# Side-chain swaps in a nanobody designed against a Bacteriovoracaceae protein

The target was a 3-hydroxyacyl-CoA dehydrogenase C-terminal domain-containing protein from Bacteriovoracaceae.

Target sequence: MNHALNLIACKRKWSMASVLVERLKRGFIFMNKENTLVVIENNHPLYATISKHFATRSVEEALSSYETYDLVIDLSPLRTKNKVLFLKELVRTTKAEVISDLSLTWPEMVLQNCPKVSGAMSLLFFSPTQKVETFAKNPAAQKHIDDFLAVIEKSGVNHQDLKVGFHYPRAISMIINEAYFALEENLASPKDIDLAMKFGVNYPLGPIEWGDKIGLKYIVDLLNELYEITEDSRYRVSRELKLKGNQL

Starting nanobody (VHH), numbered sequentially along the chain: QVQLQESGGGLVQAGGSLRLSCAASGGDVDILAMAWFRQAPGKAREFAAGINLFLERIDYEDSVKGRFTISRDNAKNTMYLQMNSLKPEDTAVYYCAAKVGFTKEGIRSPNAYDYWGKGTQVTVSS

Here is the predicted structure of the unmutated complex.
Amino acid sequence: MNHALNLIACKRKWSMASVLVERLKRGFIFMNKENTLVVIENNHPLYATISKHFATRSVEEALSSYETYDLVIDLSPLRTKNKVLFLKELVRTTKAEVISDLSLTWPEMVLQNCPKVSGAMSLLFFSPTQKVETFAKNPAAQKHIDDFLAVIEKSGVNHQDLKVGFHYPRAISMIINEAYFALEENLASPKDIDLAMKFGVNYPLGPIEWGDKIGLKYIVDLLNELYEITEDSRYRVSRELKLKGNQL
Amino acid sequence: QVQLQESGGGLVQAGGSLRLSCAASGGDVDILAMAWFRQAPGKAREFAAGINLFLERIDYEDSVKGRFTISRDNAKNTMYLQMNSLKPEDTAVYYCAAKVGFTKEGIRSPNAYDYWGKGTQVTVSS
């Protein structure tokens, strides 16, 4: 018997098995990539990672009728009013399941106005941890969220109730806003504030540099959303943060 | 509901500059994008420059890139178009437009826009 034929057949069998393994991975990833659309802007902190695995569209492109998907992950950086308007149009144009980043929103208001949205997450704000706050209406939505997060090497912390600003975006926005009040009053330099918090409180980042990593616009947007909803003066944006976060 | 008022048009020699303004007033509606379109005589209305306000992105048509600068004063709800190094082919009626709804149309499409100004004439003499 020809060992060369067996080697060639084995090589083809391994090649076919490798193709099948890649198809199984690609079938799972293909179902996520081929059947999953991520609405995301190219300046999103995770854009490079997400675009390696999934089809992506900007908000401006997301309402195209050219493609069909089983799942849409909406990571658009929209406040409550615009998020509701966008999601209503999105669910009108697709039969896909929709899961949305509600970081900048009043989540109960969005979910009430867009009942076809099956789950939510908070991924917009840069975080030094791999934990992501999530919400799902049902186990299938939770599985889709968990599978998506696993692809980008993150894991979910599921909430039963969602609050404006979740926990992390709200807490970090308030910390950063306080740092900007200190800048506004000329109490310390940006560098001194960051060093004081890193050295004195053992933060992984100083609040000024942390704000830059998140994006000051998103922090301003969330604080404005919180203030408009609660009328609580602790969410009032510092003048210095407002100036730097509203630059265009 | 939203009313758009353009100003700043006029006659200018080639190589000159003009600054257009578009003041938005009226309704209590969040604007998603604002843009300048222009229409030369006998031609279709074409996109010149636009601002995606929720993404804070600016887009320019290729023939004006580097010469025109779009900006906005959020406090005054006013958009500006600084037009430098003007050419005779820039002669057109310039329209301000505002987008308030999400649609399938991109910001370069006139069909994306819900509100329009009356237009302001820009004439560039050679």

All structures and binding effects were computed rather than measured, and may be in error.

## 1. L32F

With L32F, predicted binding was weaker than for the starting design, which remained the current lead. Binder Leu32, in CDR1, had only grazed Asn82 on a target helix. The Phe32 mutant could not be placed reliably on the target, so its contacts were unknown. A rigid aromatic ring may have needed more room than this edge of the interface offered.

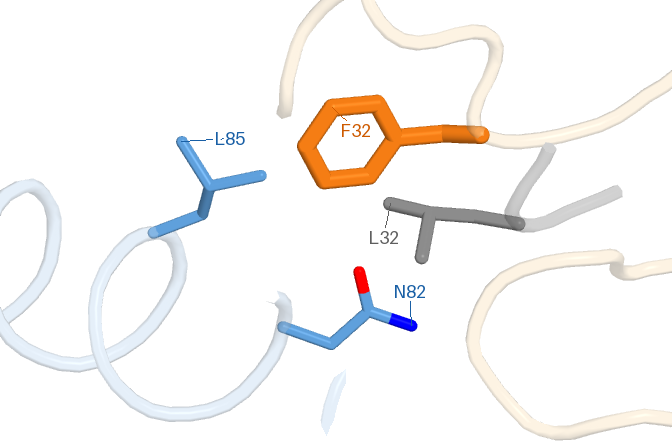
L32F near target Asn82 and Leu85, with the old side chain in gray, the new one in orange and target residues in blue. In every panel, a dashed line is a polar contact in that particular model; only those that persist from model to model count as bonds in the text.

## 2. F102Y

F102Y was predicted to diminish binding greatly and was not kept. In the current lead, Phe102 of CDR3 lay against target Val59, Asn82, Leu85 and Phe86, a largely hydrophobic patch formed by helical residues. With tyrosine, the binding mode became uncertain. Since tyrosine adds only a hydroxyl, the result suggested that the patch had no room for that group, or no partner to repay the cost of stripping away its water.

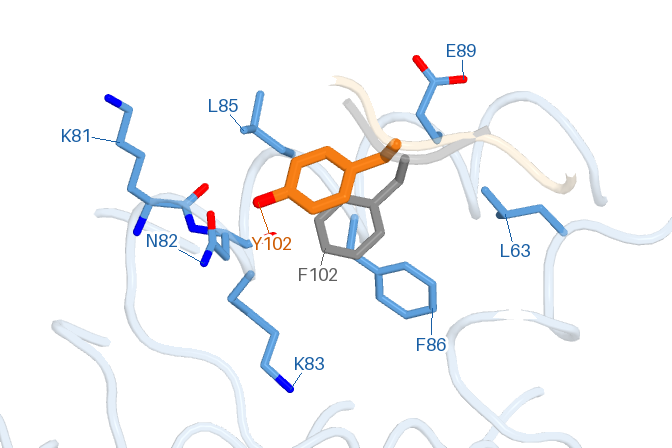
F102Y laid onto the earlier design's pose, with target residues including Asn82, Leu85, Phe86 and Glu89.

## 3. L32Y

The L32Y mutant underperformed the current lead in silico, and Leu32 stayed. Where leucine had made glancing contact with target Asn82, tyrosine gave no dependable model of the complex. Its hydroxyl could in principle have hydrogen-bonded to an asparagine, but the outcome resembled that of phenylalanine, pointing to the shared ring as the likely difficulty.

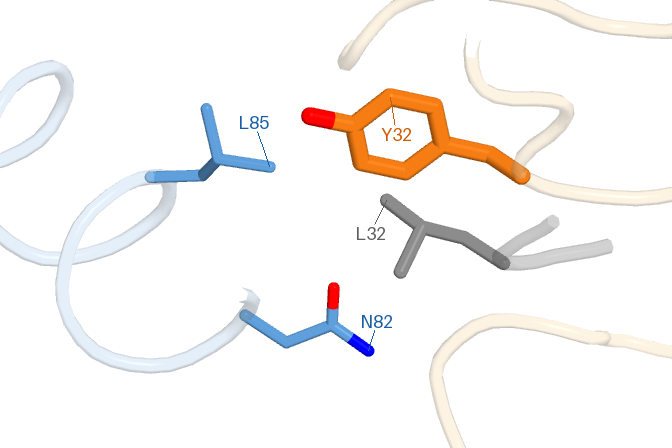
L32Y beside target Asn82 and Leu85.

## 4. D28S

D28S left predicted binding essentially unchanged and was not adopted. Asp28 of CDR1 had just reached target Lys81, whereas Ser28 made no persistent contact. Opposite charges that meet loosely in water often contribute little, which may explain why this carboxylate was dispensable.

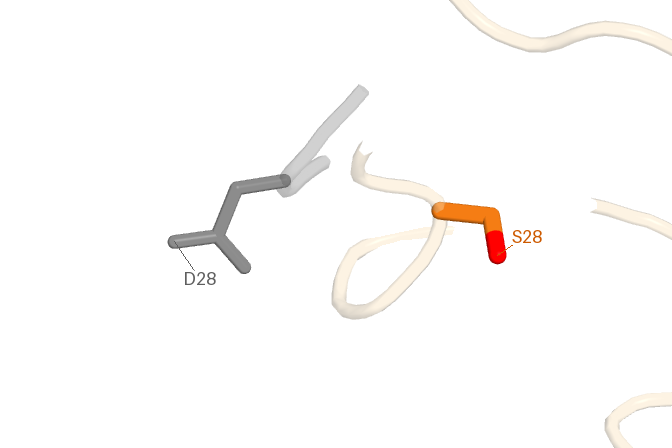
D28S, with the old binder laid onto the new pose and no target residue close enough to be drawn.

## 5. N52Q

N52Q was expected neither to help nor to hurt, so the current lead kept Asn52. This CDR2 residue hydrogen-bonded to Glu60 on a target helix, and Gln52 did likewise. Both side chains end in an amide that can donate a hydrogen bond to a carboxylate, and the site apparently accommodated the extra methylene without benefiting from it.

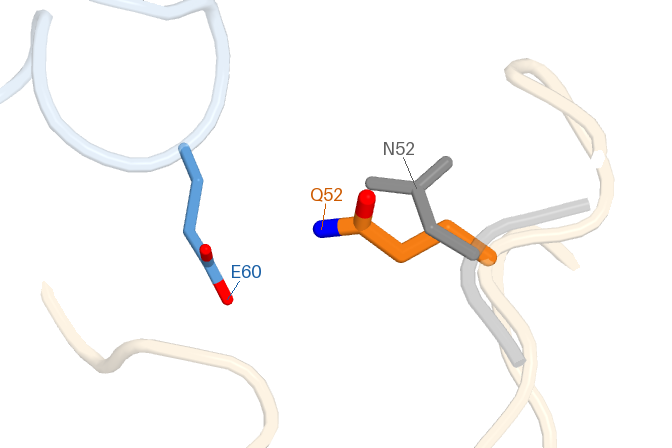
N52Q next to target Glu60.

## 6. L55I

The L55I mutant performed on a par with the current lead in silico and was set aside. Leu55 of CDR2 rested against the target loop residues Glu41 and Pro77, and Ile55 kept the same partners. Branching seemed to matter little between these equally sized aliphatic side chains, either of which suits the nonpolar ring of a proline.

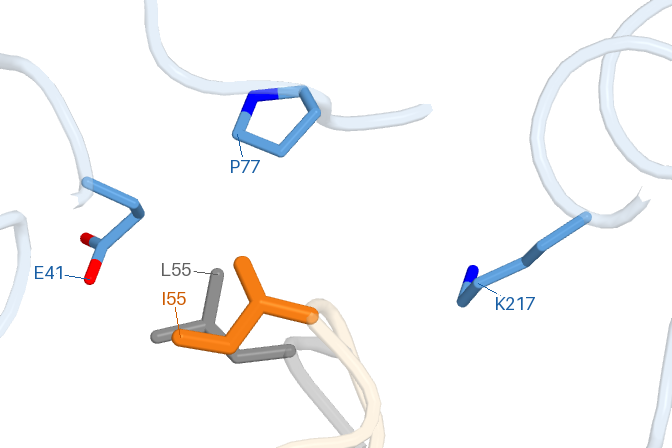
L55I with target Glu41, Pro77 and Lys217.

## 7. L55R+K104S

Predicted binding was much weaker with L55R+K104S, and neither swap was retained. Binder Leu55 had contacted target Glu41 and Pro77, while Lys104 of CDR3 had leaned on target Leu63. No trustworthy arrangement emerged for the mutant, so there was no evidence that Arg55 paired with Glu41. A long, charged side chain may have disturbed the packing at position 55, or serine may have been too short to replace the aliphatic stem of lysine. The two effects could not be separated.

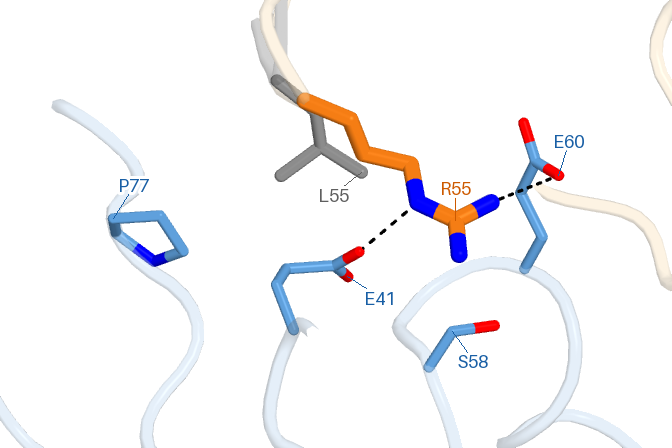
The L55R swap with target Glu41, Ser58, Glu60 and Pro77.

## 8. F102W

F102W was expected to hurt binding, and the starting design remained the current lead. The fit of binder Phe102 against target Val59, Asn82, Leu85 and Phe86 gave way to a poorly defined complex. Tryptophan preserved aromatic character, but its larger indole probably matched the patch less well. Together with the tyrosine mutant, this suggested that an aromatic ring was not sufficient and that its exact shape and polarity mattered.

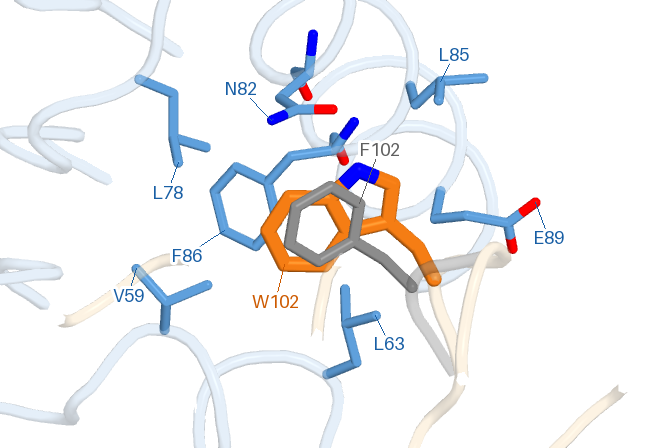
F102W laid onto the earlier design's pose, among target residues including Val59, Asn82, Leu85 and Phe86.

## 9. F54Y+E105Y

F54Y+E105Y outperformed the starting design in silico and became the current lead. In CDR2, Tyr54 lay against target Val59 and Leu78, just as Phe54 had. In CDR3, neither Glu105 nor Tyr105 held a lasting contact with the target. The contacts therefore did not explain the gain, and neither swap could be credited alone. One possibility was that removing a negative charge eased the approach to a surface bearing target Glu60, while the ring at binder position 54 preserved its hydrophobic packing.

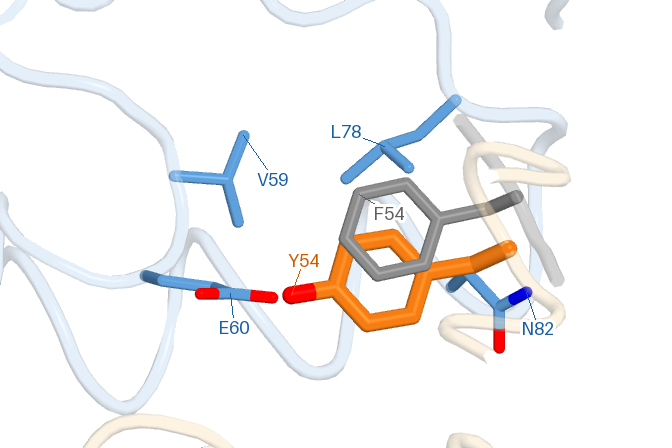
The F54Y swap with target Val59, Glu60, Leu78 and Asn82.

## 10. G101K

Adding G101K to the current lead made no appreciable difference to predicted binding, and the swap was dropped. Neither glycine nor lysine at this CDR3 position engaged the target consistently. Although it adjoined the sensitive binder residue Phe102, the position accepted a long, charged side chain, presumably because that side chain could extend into solvent.

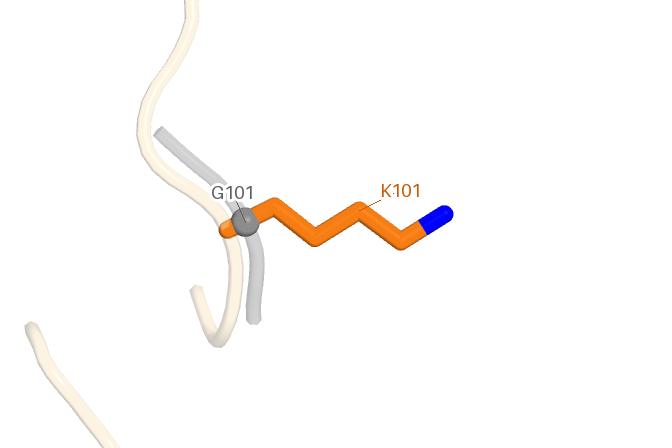
G101K, with no target residue near enough to be shown.

## 11. L55W+R57N

L55W+R57N was predicted to diminish binding sharply, leaving the current lead in place. In CDR2, Leu55 had sat against target Glu41 and Pro77, and Arg57 had formed a salt bridge with target Glu41 and a hydrogen bond to target Asn42. The mutant had no convincing docked position. Asparagine is shorter than arginine and uncharged, so it could not have preserved the salt bridge, and tryptophan may have crowded the target loops. Either swap, or both, could have caused the loss.

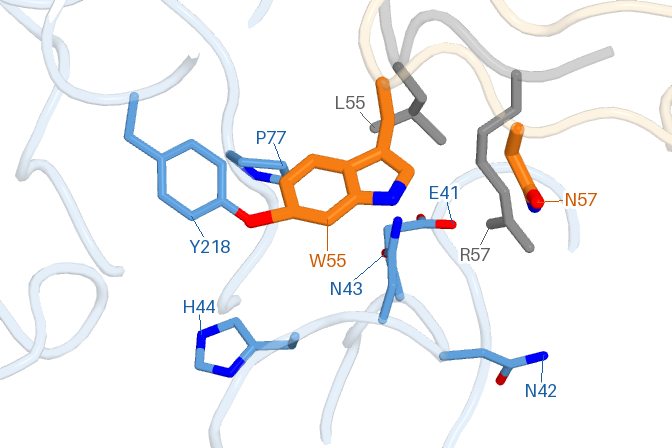
L55W+R57N with target residues including Glu41, Asn42, Asn43 and Pro77.

## 12. N52Y+F102V

The N52Y+F102V mutant underperformed by a wide margin in silico and was discarded. It replaced both the binder amide that hydrogen-bonded to target Glu60 and the ring that covered target Val59, Asn82, Leu85 and Phe86. The resulting model was too uncertain to assign contacts. Valine was probably too small to span the hydrophobic patch, and tyrosine may have been too bulky at position 52, but their separate costs were unknown.

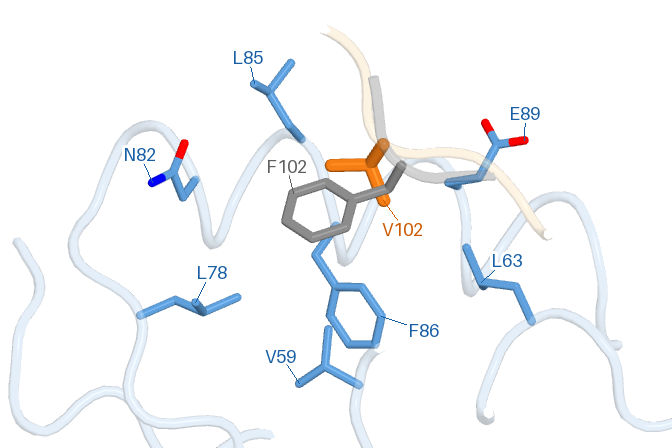
The F102V swap laid onto the earlier design's pose, with target residues including Val59, Asn82, Leu85 and Phe86.

## 13. F102I+G106R

F102I+G106R was expected to hurt binding severely and was not carried forward. Binder Ile102 still met target Leu85 and Phe86 but lost the contacts that phenylalanine had made with Val59 and Asn82. Further along CDR3, Gly106 had only skimmed target Glu60, whereas Arg106 lay against target Glu61 and formed a salt bridge with it.

A plausible reading was that the new ion pair could not compensate for incomplete coverage of the hydrophobic patch. However, replacing a flexible glycine might itself have strained the loop, and neither swap was tested alone.

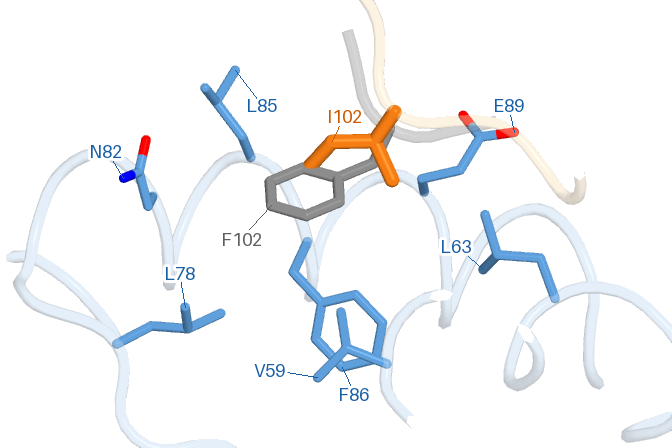
The F102I swap among target residues including Val59, Asn82, Leu85 and Phe86.

## 14. D30W

D30W was predicted to boost binding, and it joined F54Y and E105Y in the current lead. Asp30 of CDR1 had rested against target Lys81 and formed a salt bridge with it. Trp30 gave up the salt bridge but kept the packing, extended it to target Leu85 and hydrogen-bonded to target Asn82.

An indole can cover both a leucine and the aliphatic part of a lysine, and its NH can donate a hydrogen bond. That combination apparently suited this helix better than an ion pair competing with water.

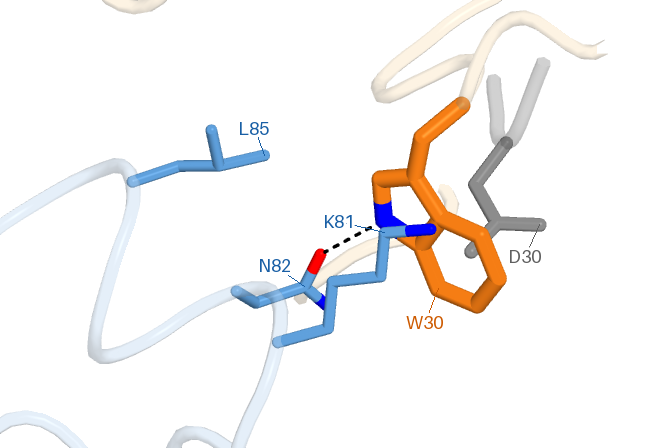
D30W with target Lys81, Asn82 and Leu85.

## 15. L32W

With L32W, predicted binding was far weaker than for the current lead, which kept Leu32. The leucine had lightly brushed target Asn82 and Leu85, while the tryptophan mutant yielded no reliable binding geometry. Phenylalanine, tyrosine and tryptophan had thus all been unfavorable here, consistent with limited space or a role for leucine in shaping the binder's loops. The steeper loss might have reflected the larger ring or the presence of Trp30 nearby. Light contact was evidently no guarantee of room to grow.

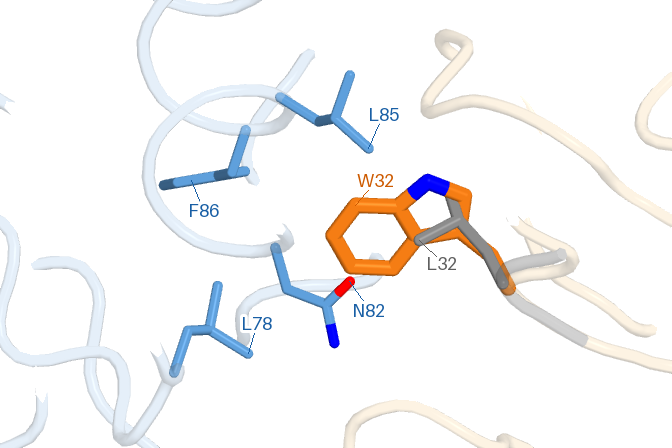
L32W with target Leu78, Asn82, Leu85 and Phe86.

## 16. I107N

Predicted binding was stronger with I107N, which was added to the current lead. Ile107 of CDR3 had lain against target Glu60, and Asn107 maintained that contact while gaining a backbone hydrogen bond to the same residue. Elsewhere, binder Leu55 picked up a contact with target Leu78. A small polar residue was probably a better neighbor for the carboxylate than a branched hydrocarbon, and the change at Leu55 suggested a modest resettling of the interface.

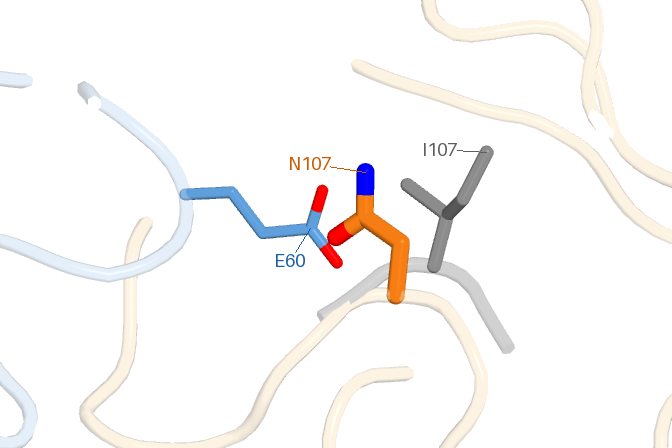
I107N beside target Glu60.

## 17. Y105I

Y105I underperformed the current lead in silico, so Tyr105 was retained. The tyrosine had made marginal contact with target Glu60, and isoleucine had no stable partner on the target. Binder Leu55 gained contact with target Val59, and binder Lys104 with target Leu63, so the contacts did not readily explain the loss. Tyrosine may have supported the conformation of CDR3. The result showed that position 105 mattered to the prediction, without establishing which swap had driven the gain from F54Y+E105Y.

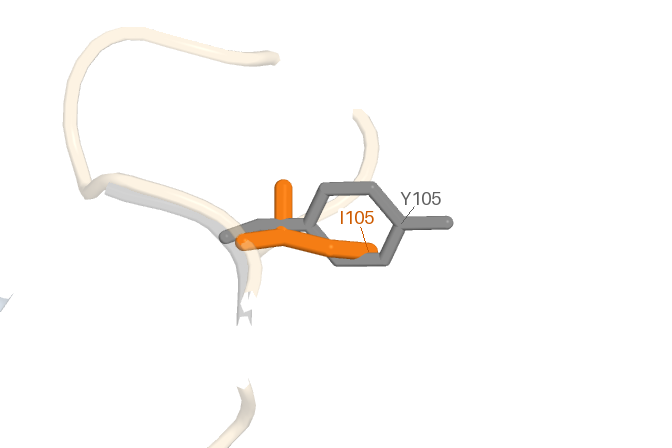
Y105I, with no target residue close enough to appear.

## The resulting design and what the predictions favored

The best design overall was mutant 16, which carried D30W+F54Y+E105Y+I107N. Its predicted binding was much stronger than that of the starting nanobody, and its interface was modelled with confidence.

Final sequence: QVQLQESGGGLVQAGGSLRLSCAASGGDVWILAMAWFRQAPGKAREFAAGINLYLERIDYEDSVKGRFTISRDNAKNTMYLQMNSLKPEDTAVYYCAAKVGFTKYGNRSPNAYDYWGKGTQVTVSS

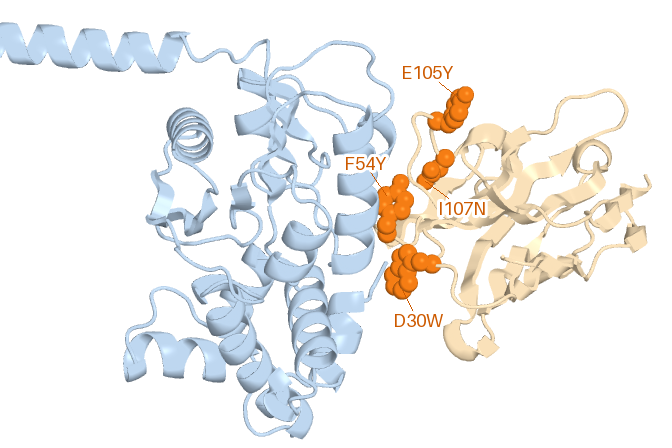
The whole final complex, with the target in pale blue, the binder in pale orange and the side chains that differ from the start as orange spheres.

The predictions favored aromatic coverage of the target's hydrophobic surface, with rings matched to each site. Binder Phe102, which in the final model contacted target Val59, Leu85, Phe86 and Glu89, appeared to be the anchor. Tryptophan was preferred to aspartate at binder position 30, where it covered target Lys81 and Leu85 and hydrogen-bonded to Asn82. Binder Tyr54 lay against target Val59, Leu78 and Asn82, although its advantage over phenylalanine was never isolated.

Around target Glu60, the predictions favored polar binder residues: asparagine over isoleucine at 107, tyrosine over isoleucine at 105, and either amide at 52, although that residue's hydrogen bond was not among the final contacts. Leucine or isoleucine served at binder position 55, beside target Glu41 and Pro77. Binder Arg57 formed a salt bridge with target Glu41 and a hydrogen bond to Asn43. Binder Glu56, which was never varied, paired with target Lys217 but also lay near the like-charged Asp221.

The predictions argued against aromatic side chains at binder position 32 and against tyrosine or tryptophan at 102. They also discouraged smaller aliphatic residues at 102, arginine or tryptophan at 55 and the loss of Arg57, although that evidence came only from double mutants. The swaps at 28 and 101 made little difference, and every predicted gain came with Leu32, Leu55, Arg57 and Phe102 left intact.